# Side-chain chemistry of a minibinder against UPF0260 protein A9G10_11150

The site on UPF0260 protein A9G10_11150, from Pseudomonadota, posed a mixed chemical problem: an exposed strand offered backbone hydrogen bonds, but the nonpolar surfaces around it lay among carboxylates, which are costly to strip of water. All structures and binding effects described here were computed, not measured.

Target sequence: MIEPFWKGKTLDQLSDDEWEQLCDGCGQCCLNKLMDEDTDEILYTNVACNLLDANTCQCKHYANRFKYEPDCIKLTRENLLTIEWLPLSCSYRYFQKNGELPEWHPLIAGNKKLMHELKISVKNRIVYEKDVICWEDHII

Starting 86-residue binder: VEIEVRDRTVIFRTRRGRVEVPLADIDPLYLRMNHRGVYILIRLKNGKVLEVPDDGPGSRALMRRFFVFLKRVLREDRRRVRLRAQ

Backbone model:
């Protein structure tokens, strides 16, 4: 087989294993978002859950404890459209809109290097909730 | 969590107690959202930050309604202050 497993498929046609492989691992889903009082706009921050590993962009709790946090936003085909604060760069949204993965996606680029260089991921670009003094300084 | 506005002051009643914040001191108000819940985040003019609830997650729907209510109250209060300054 020489075709990528996602080619010619919609999100609904992917197996659960294929679905999990589409995750780019950017870490942005673990960032806090603020809704502005004046505009109702979603403001994205670089403030992450205290358990996010800034280097790997993965949740330490999930990987290190065998504890599964329900609703640490496990994206599903069903809730993808209802999560209003999901980042615009999310590969699931990109795929749903375009039928393709972005060129920086690890499955296309062969590794995560381009994703990190383009600042799509949160790698080494976060602060933790415990360390925040002024939230506005962290709006990105 | 319960909310009341009286004499240009917002009063939050939580399980941990009563918090009173003058409307004039709020600058700004945000709704903060993460995987653990939804919170009202209040920055005071002195730089201090308050979060409501402070005693565990509240109802997501209720917190969104409180946020809408507070936005309306703050907008009206700020409008009145500006008119008096003219």
């Amino acid at each position: 087989m020489i075709e990528p497993f996602w080619k010619g498929k919609t999100l609904d046609q992917l197996s659960d294993d294929e679905w999990e492989q589409l995750c780019d691992g950017c870490g942005q889903c673990c960032l806090n978002k603020l809704m502005d009082e004046d505009t109702d706009e979603i403001l994205y921050t670089n403030v992450a859950c205290n358990l996010l590993d800034a280097n790997t962009c993965q949740c330490k709790h999930y990987a290190n404890r065998f504890k599964y946090e329900p609703d640490c936003i496990k994206l599903t085909r069903e809730n993808l459209l209802t999560i209003e604060w999901l980042p615009l760069s999310c590969s699931y949204r990109y795929f749903q809109k375009n039928g393709e993965l972005p060129e920086w996606h690890p499955l296309i680029a062969g590794n995560k290097k381009l994703m990190h260089e383009l600042k799509i991921s949160v790698k080494n670009r976060i602060v933790y909730e415990k360390d925040v003094i002024c939230w506005e300084d962290h709006i990105i | 969590v319960e909310i009341e506005v009286r004499d240009r002051t917002v009063i939050f009643r939580t399980r941990r107690g009563r918090v009173e914040v003058p409307l004039a001191d709020i600058d700004p108000l945000y709704l903060r959202m993460n995987h653990r819940g939804v919170y009202i985040l209040i920055r005071l003019k002195n730089g201090k930050v308050l979060e409501v609830p402070d005693d565990g997650p509240g109802s997501r729907a209720l917190m969104r309604r409180f946020f809408v209510f507070l936005k309306r109250v703050l907008r009206e209060d700020r409008r009145r202050v500006r008119l008096r300054a003219q």

Each step modified the best design so far, called the parent sequence.

## Tyr30 to Arg and Arg43 to Leu

On neighbouring binder strands, Tyr30 lay against target Leu34 and Asp36 and hydrogen-bonded to Glu136, with which Arg43 formed a salt bridge. The predicted outcome of replacing both was a large loss of binding. No reliable complex emerged, leaving the cause uncertain.

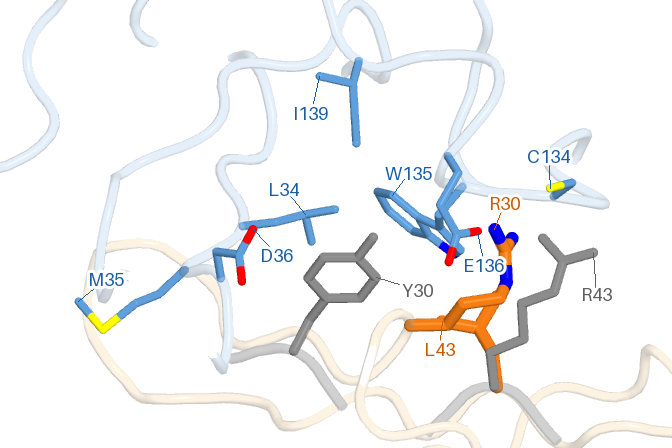
Tyr30 to Arg and Arg43 to Leu overlaid on the parent pose near target Leu34, Asp36 and Glu136, with old side chains gray, new ones orange and target residues blue. Each close-up shows one of several predicted models, with close polar atoms joined by dashes; the description keeps to bonds found in a majority of the models.

## Pro28 to Lys and His35 to Ile

Binder strand residue Pro28 only grazed the target, while loop residue His35 touched target Cys49 and Cys72. These changes likely made a tighter binder and were kept. Lys28 formed salt bridges with target Asp36 and Asp38; Ile35 nestled among target Cys72, Ile73, Leu75 and Trp85, bonding to the Ile73 backbone. Charge pairing, nonpolar burial or both may have helped.

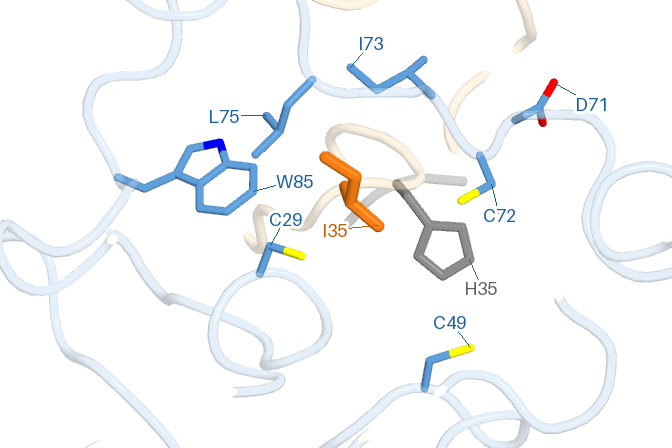
His35 to Ile among target Cys72, Ile73, Leu75 and Trp85.

## Leu31 to Trp and Arg36 to His

Binder Leu31 paired backbones with target Met35, and loop residue Arg36 formed a salt bridge with target Glu129. The variant was predicted to bind far worse than the parent sequence. Trp31 preserved the pairing, but His36, usually neutral, lost the bridge, and binder Leu29 released target Glu37. Either loss could have contributed.

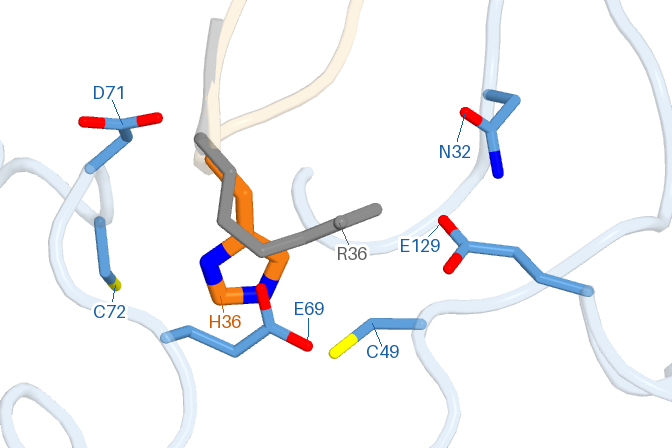
Arg36 to His near target Glu69 and Glu129.

## Arg32 to Lys and Phe69 to Ile

Binder strand residue Arg32 touched target Asn32, Leu34, Trp135 and Glu129; helical Phe69 had no lasting contact. Modelled in complex, the variant seemed a stronger binder and became the parent sequence. Lys32 kept the packing but lost the Asn32 hydrogen bond and Glu129 bridge, while binder Arg16 gained a bridge to target Asp71. This exchange did not clearly explain the gain.

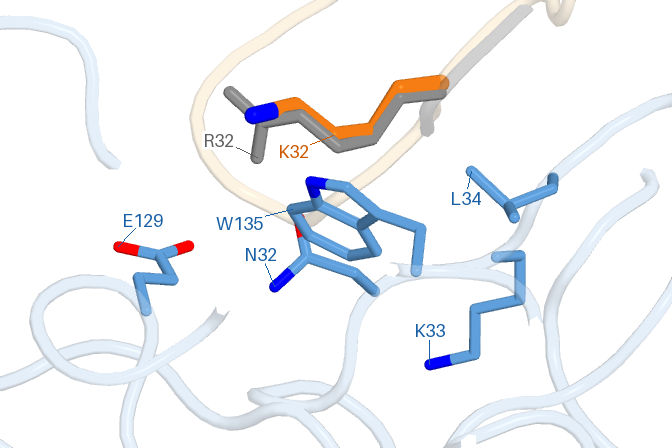
Arg32 to Lys near target Leu34, Glu129 and Trp135.

## Tyr30 to His and Leu31 to Val

On the binder's pairing strand, Tyr30 covered target Leu34, Asp36 and Glu136, and Leu31 met target Met35. Compared with the parent sequence, the variant lost predicted affinity. Val31 still met Met35, but His30 held only Glu136, suggesting that the smaller ring covered too little.

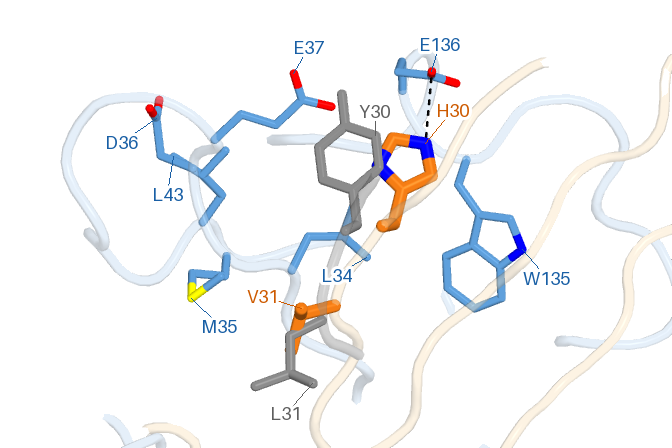
Tyr30 to His and Leu31 to Val near target Leu34, Met35 and Glu136.

## Arg16 to Glu, Tyr30 to Phe, Asn34 to Leu and Phe67 to Tyr

Binder loop residue Arg16 paired with target Asp71, Tyr30 and Asn34 hydrogen-bonded to target Glu136 and Asn32 respectively, and helical Phe67 touched target Glu37. The computed outcome was a loss of binding. Tyr67 shifted to target Met35, and the salt bridge and both hydrogen bonds vanished, plausibly sharing the blame.

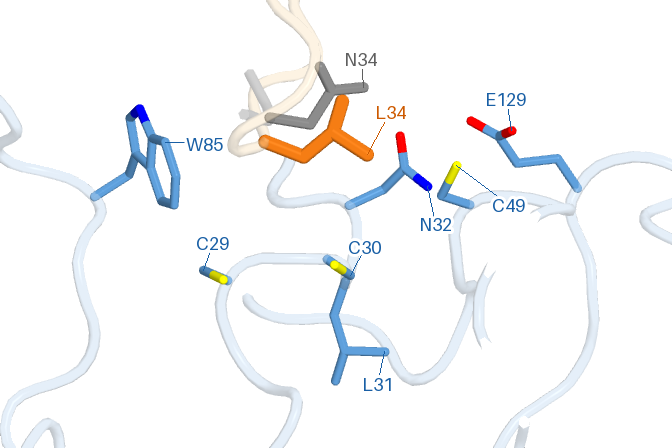
Asn34 to Leu near target Cys30 and Asn32.

## Asn34 to Phe and Arg75 to His

Ending the binder's pairing strand, Asn34 hydrogen-bonded to target Asn32; helical Arg75 had no persistent partner. The changes likely made a looser binder. Phe34 touched target Leu31, Asn32, Cys49 and Glu129, but broader packing apparently could not replace the amide's hydrogen bond.

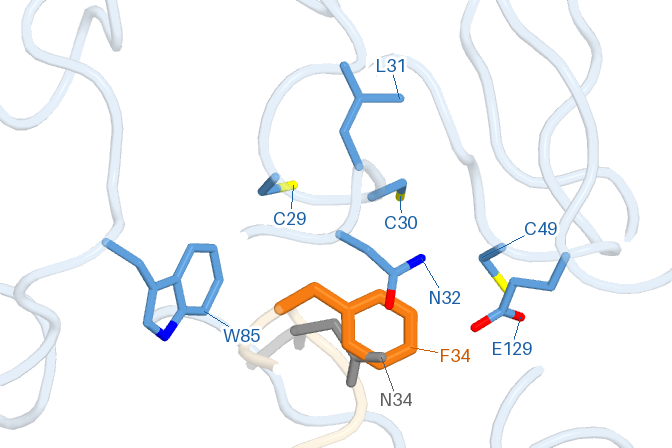
Asn34 to Phe near target Leu31, Asn32, Cys49 and Glu129.

## Arg16 to Lys and Met33 to Gln

Binder Arg16 bridged to target Asp71, while strand residue Met33 rested on target Lys33, Met35 and Trp85. The variant was a worse predicted binder than the parent sequence. Lys16 lost the bridge, and Gln33 kept its backbone bond but packed only against Trp85. A polar amide probably suited this largely nonpolar patch poorly.

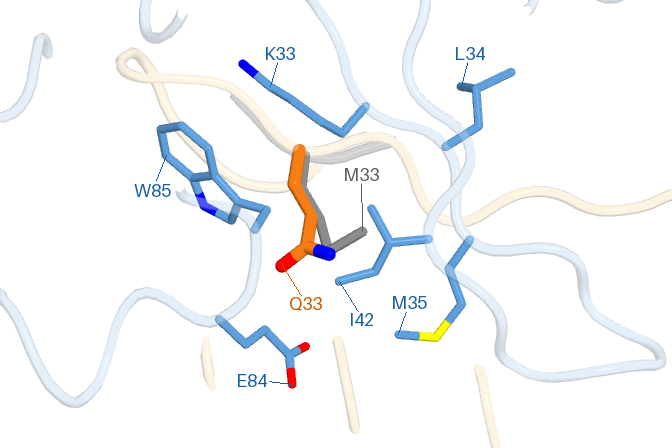
Met33 to Gln near target Lys33, Met35 and Trp85.

## Ile40 to Leu, Ile42 to Leu, Asp55 to Lys and Pro57 to Arg

In the binder, strand residues Ile40 and Ile42 and loop residue Asp55 lacked stable target contacts, while Pro57 brushed target Asp71. The modelled variant seemed a stronger binder, and all four changes were retained. Arg57 lay against Asp71, which lost its bridge to binder Arg16 but also its proximity to binder Asp54. A more positive loop may have eased repulsion, although no change was isolated.

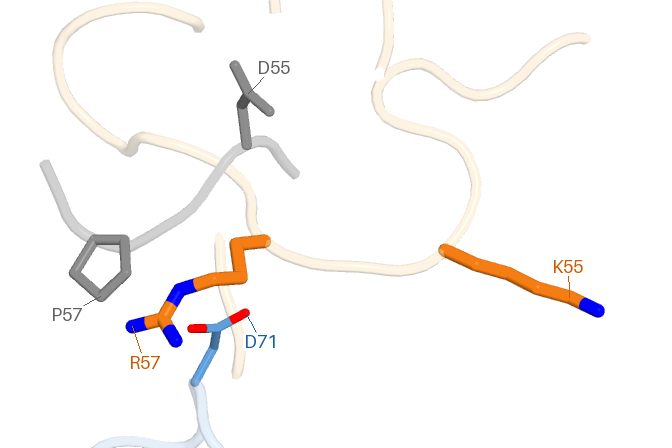
Pro57 to Arg and Asp55 to Lys near target Asp71, with the old binder overlaid on the new pose.

## Leu31 to Phe and Lys32 to Gln

Binder Leu31 contacted target Met35, and Lys32 lay across target Asn32, Leu34 and Trp135. Relative to the parent sequence, predicted affinity fell sharply. Phe31 retained Met35, whereas Gln32 hydrogen-bonded to Asn32 but left Trp135. Losing a cation beside that indole, or adding bulk at position 31, may have been costly.

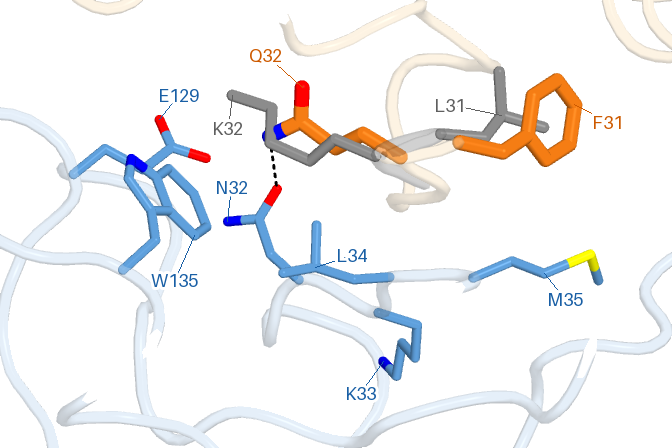
Lys32 to Gln and Leu31 to Phe near target Met35 and Trp135.

## Tyr30 to Phe, Leu31 to Lys, Arg36 to Tyr and Phe67 to Tyr

Binder Tyr30 and Arg36 engaged target Glu136 and Glu129 respectively, while Leu31 and Phe67 shared target Met35. The predicted outcome was a loss of binding. Much packing survived, but Phe30 lacked the hydrogen bond and Tyr36 the salt bridge, suggesting that ring contacts were insufficient.

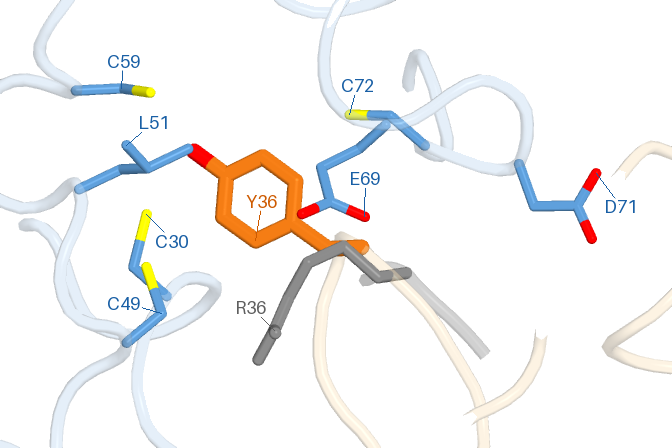
Arg36 to Tyr near target Cys49, Cys59, Glu69 and Cys72.

## Lys32 to Arg and Arg57 to Pro

Binder Lys32 touched target Asn32, Leu34 and Trp135, and Arg57 touched target Asp71. Restoring both starting residues likely loosened binding. Arg32 regained its bridge to target Glu129, but Pro57 left Asp71, perhaps the greater effect.

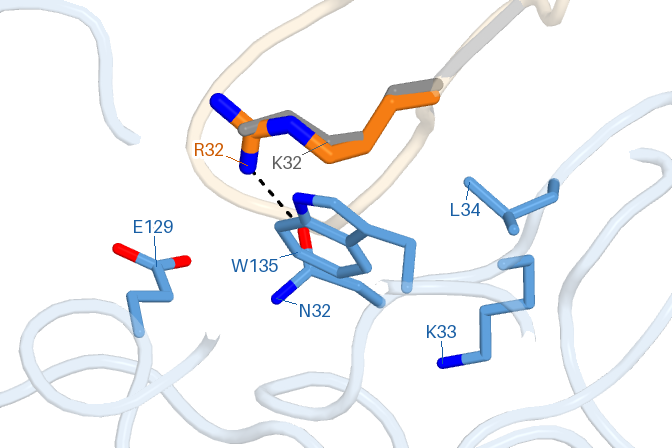
Lys32 to Arg near target Asn32, Glu129 and Trp135.

## Leu29 to Asn, Arg36 to Lys, Leu41 to Gly and Arg43 to Asn

These binder positions contacted target Glu37, Glu129, Trp135 and Glu136, respectively. The variant was computed to be a far worse binder. Lys36 bridged target Glu69 and Glu129, but Asn29 scarcely reached Glu37, and Gly41 and Asn43 disengaged, so the three strand changes were the likelier cause.

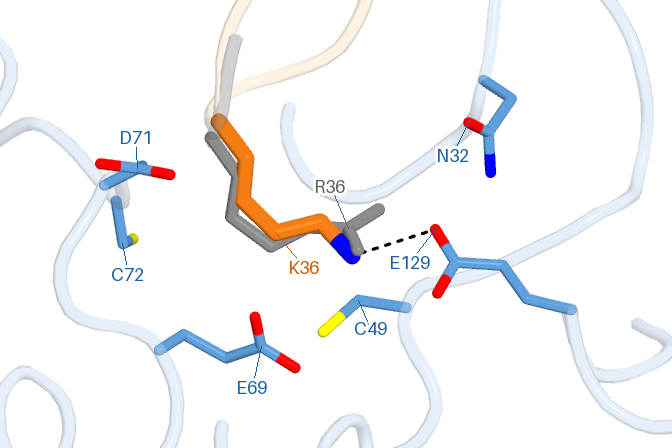
Arg36 to Lys near target Glu69, Asp71 and Glu129.

## Leu41 to Ser and Phe67 to His

Binder Leu41 leaned on target Trp135, and Phe67 on target Met35 and Glu37. Modelled with the target, the variant seemed much weaker. Ser41 lost Trp135 and His67 kept only Glu37, probably sacrificing nonpolar burial in two places.

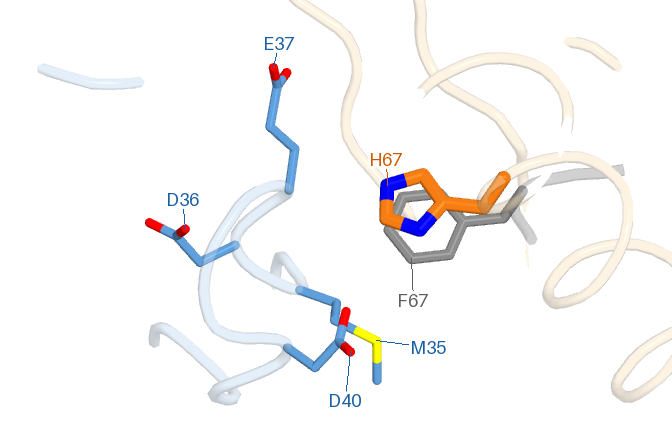
Phe67 to His near target Met35 and Glu37.

## Leu31 to Ile and Arg75 to Glu

Binder Leu31 paired with target Met35, and Arg75 skimmed target Asp38. Against the parent sequence, the variant showed lower predicted affinity. Ile31 kept its contacts, Glu75 made no lasting ones, and binder Phe67 left Met35. Altered branching or added negative charge may have been responsible.

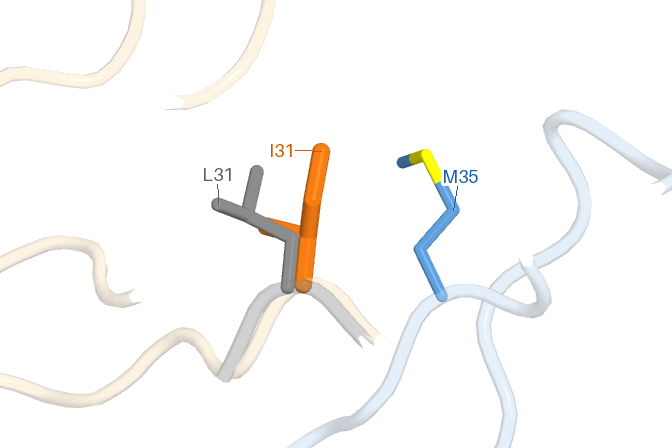
Leu31 to Ile beside target Met35.

## Arg43 to Phe and Arg64 to Gln

Binder Arg43 and helical Arg64 formed salt bridges with target Glu136 and Glu84, respectively. The computed outcome was reduced binding. Phe43 still touched Glu136, but neither neutral replacement could form a bridge, the probable reason.

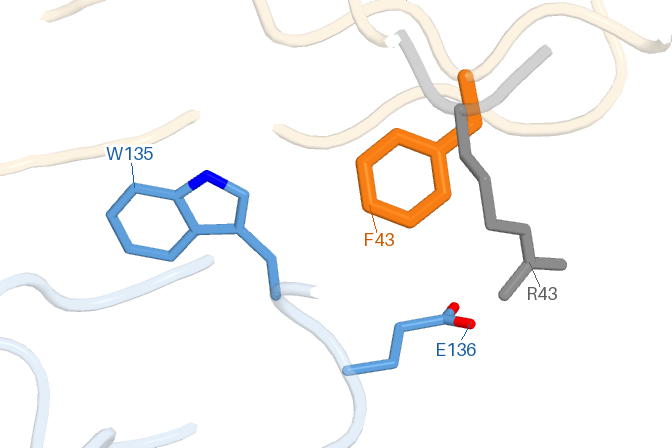
Arg43 to Phe near target Trp135 and Glu136.

## Lys32 to Arg and Leu74 to Arg

Binder Lys32 spanned target Asn32, Leu34 and Trp135, while helical Leu74 hardly reached target Glu37. The changes likely made the binder neither tighter nor looser, and were not kept. Arg32 bridged to target Glu129 and Arg74 to Glu37, perhaps offset by packing lost at binder Leu31 and Arg57.

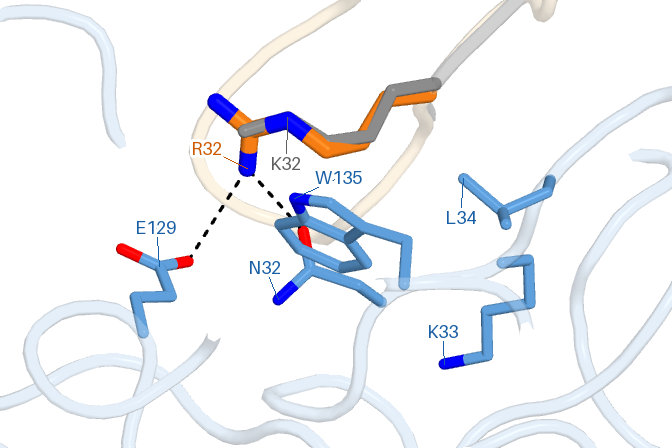
Lys32 to Arg beside target Leu34, Glu129 and Trp135.

## The resulting design and the target's preferences

The best design, predicted to bind far better than the start, combined Pro28 to Lys, Arg32 to Lys, His35 to Ile, Ile40 to Leu, Ile42 to Leu, Asp55 to Lys, Pro57 to Arg and Phe69 to Ile.

Final sequence: VEIEVRDRTVIFRTRRGRVEVPLADIDKLYLKMNIRGVYLLLRLKNGKVLEVPDKGRGSRALMRRFFVILKRVLREDRRRVRLRAQ

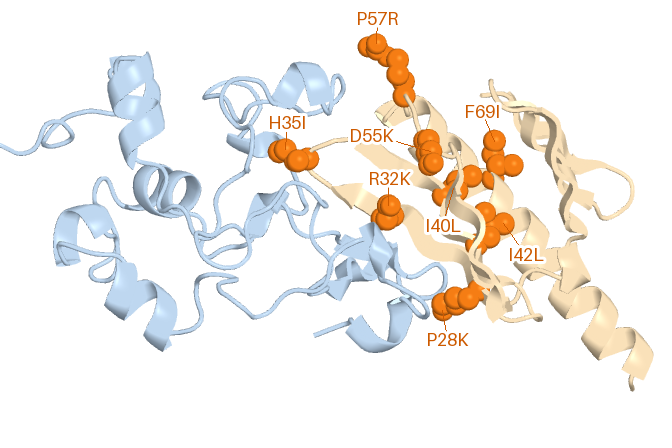
The final complex, with the target pale blue, the binder pale orange and changed side chains as orange spheres.

Because changes always came in groups, individual preferences remained inferences. The predictions favored a binder strand paired through Leu31 and Met33 with target Met35 and Lys33, supported by nonpolar side chains: Ile35 against target Ile73, Leu75 and Trp85, Leu41 against target Trp135, and Phe67 against target Met35. They also favored hydrogen bonds from binder Tyr30 and Asn34, a long cation at 32, and positive side chains at 28, 36, 43, 57 and 64 facing target carboxylates, although extra salt bridges did not guarantee a gain. They disfavored designs with aromatic bulk at binder position 31, nonpolar replacements at 34, small residues at 41, or neutral ones at 36 and 43.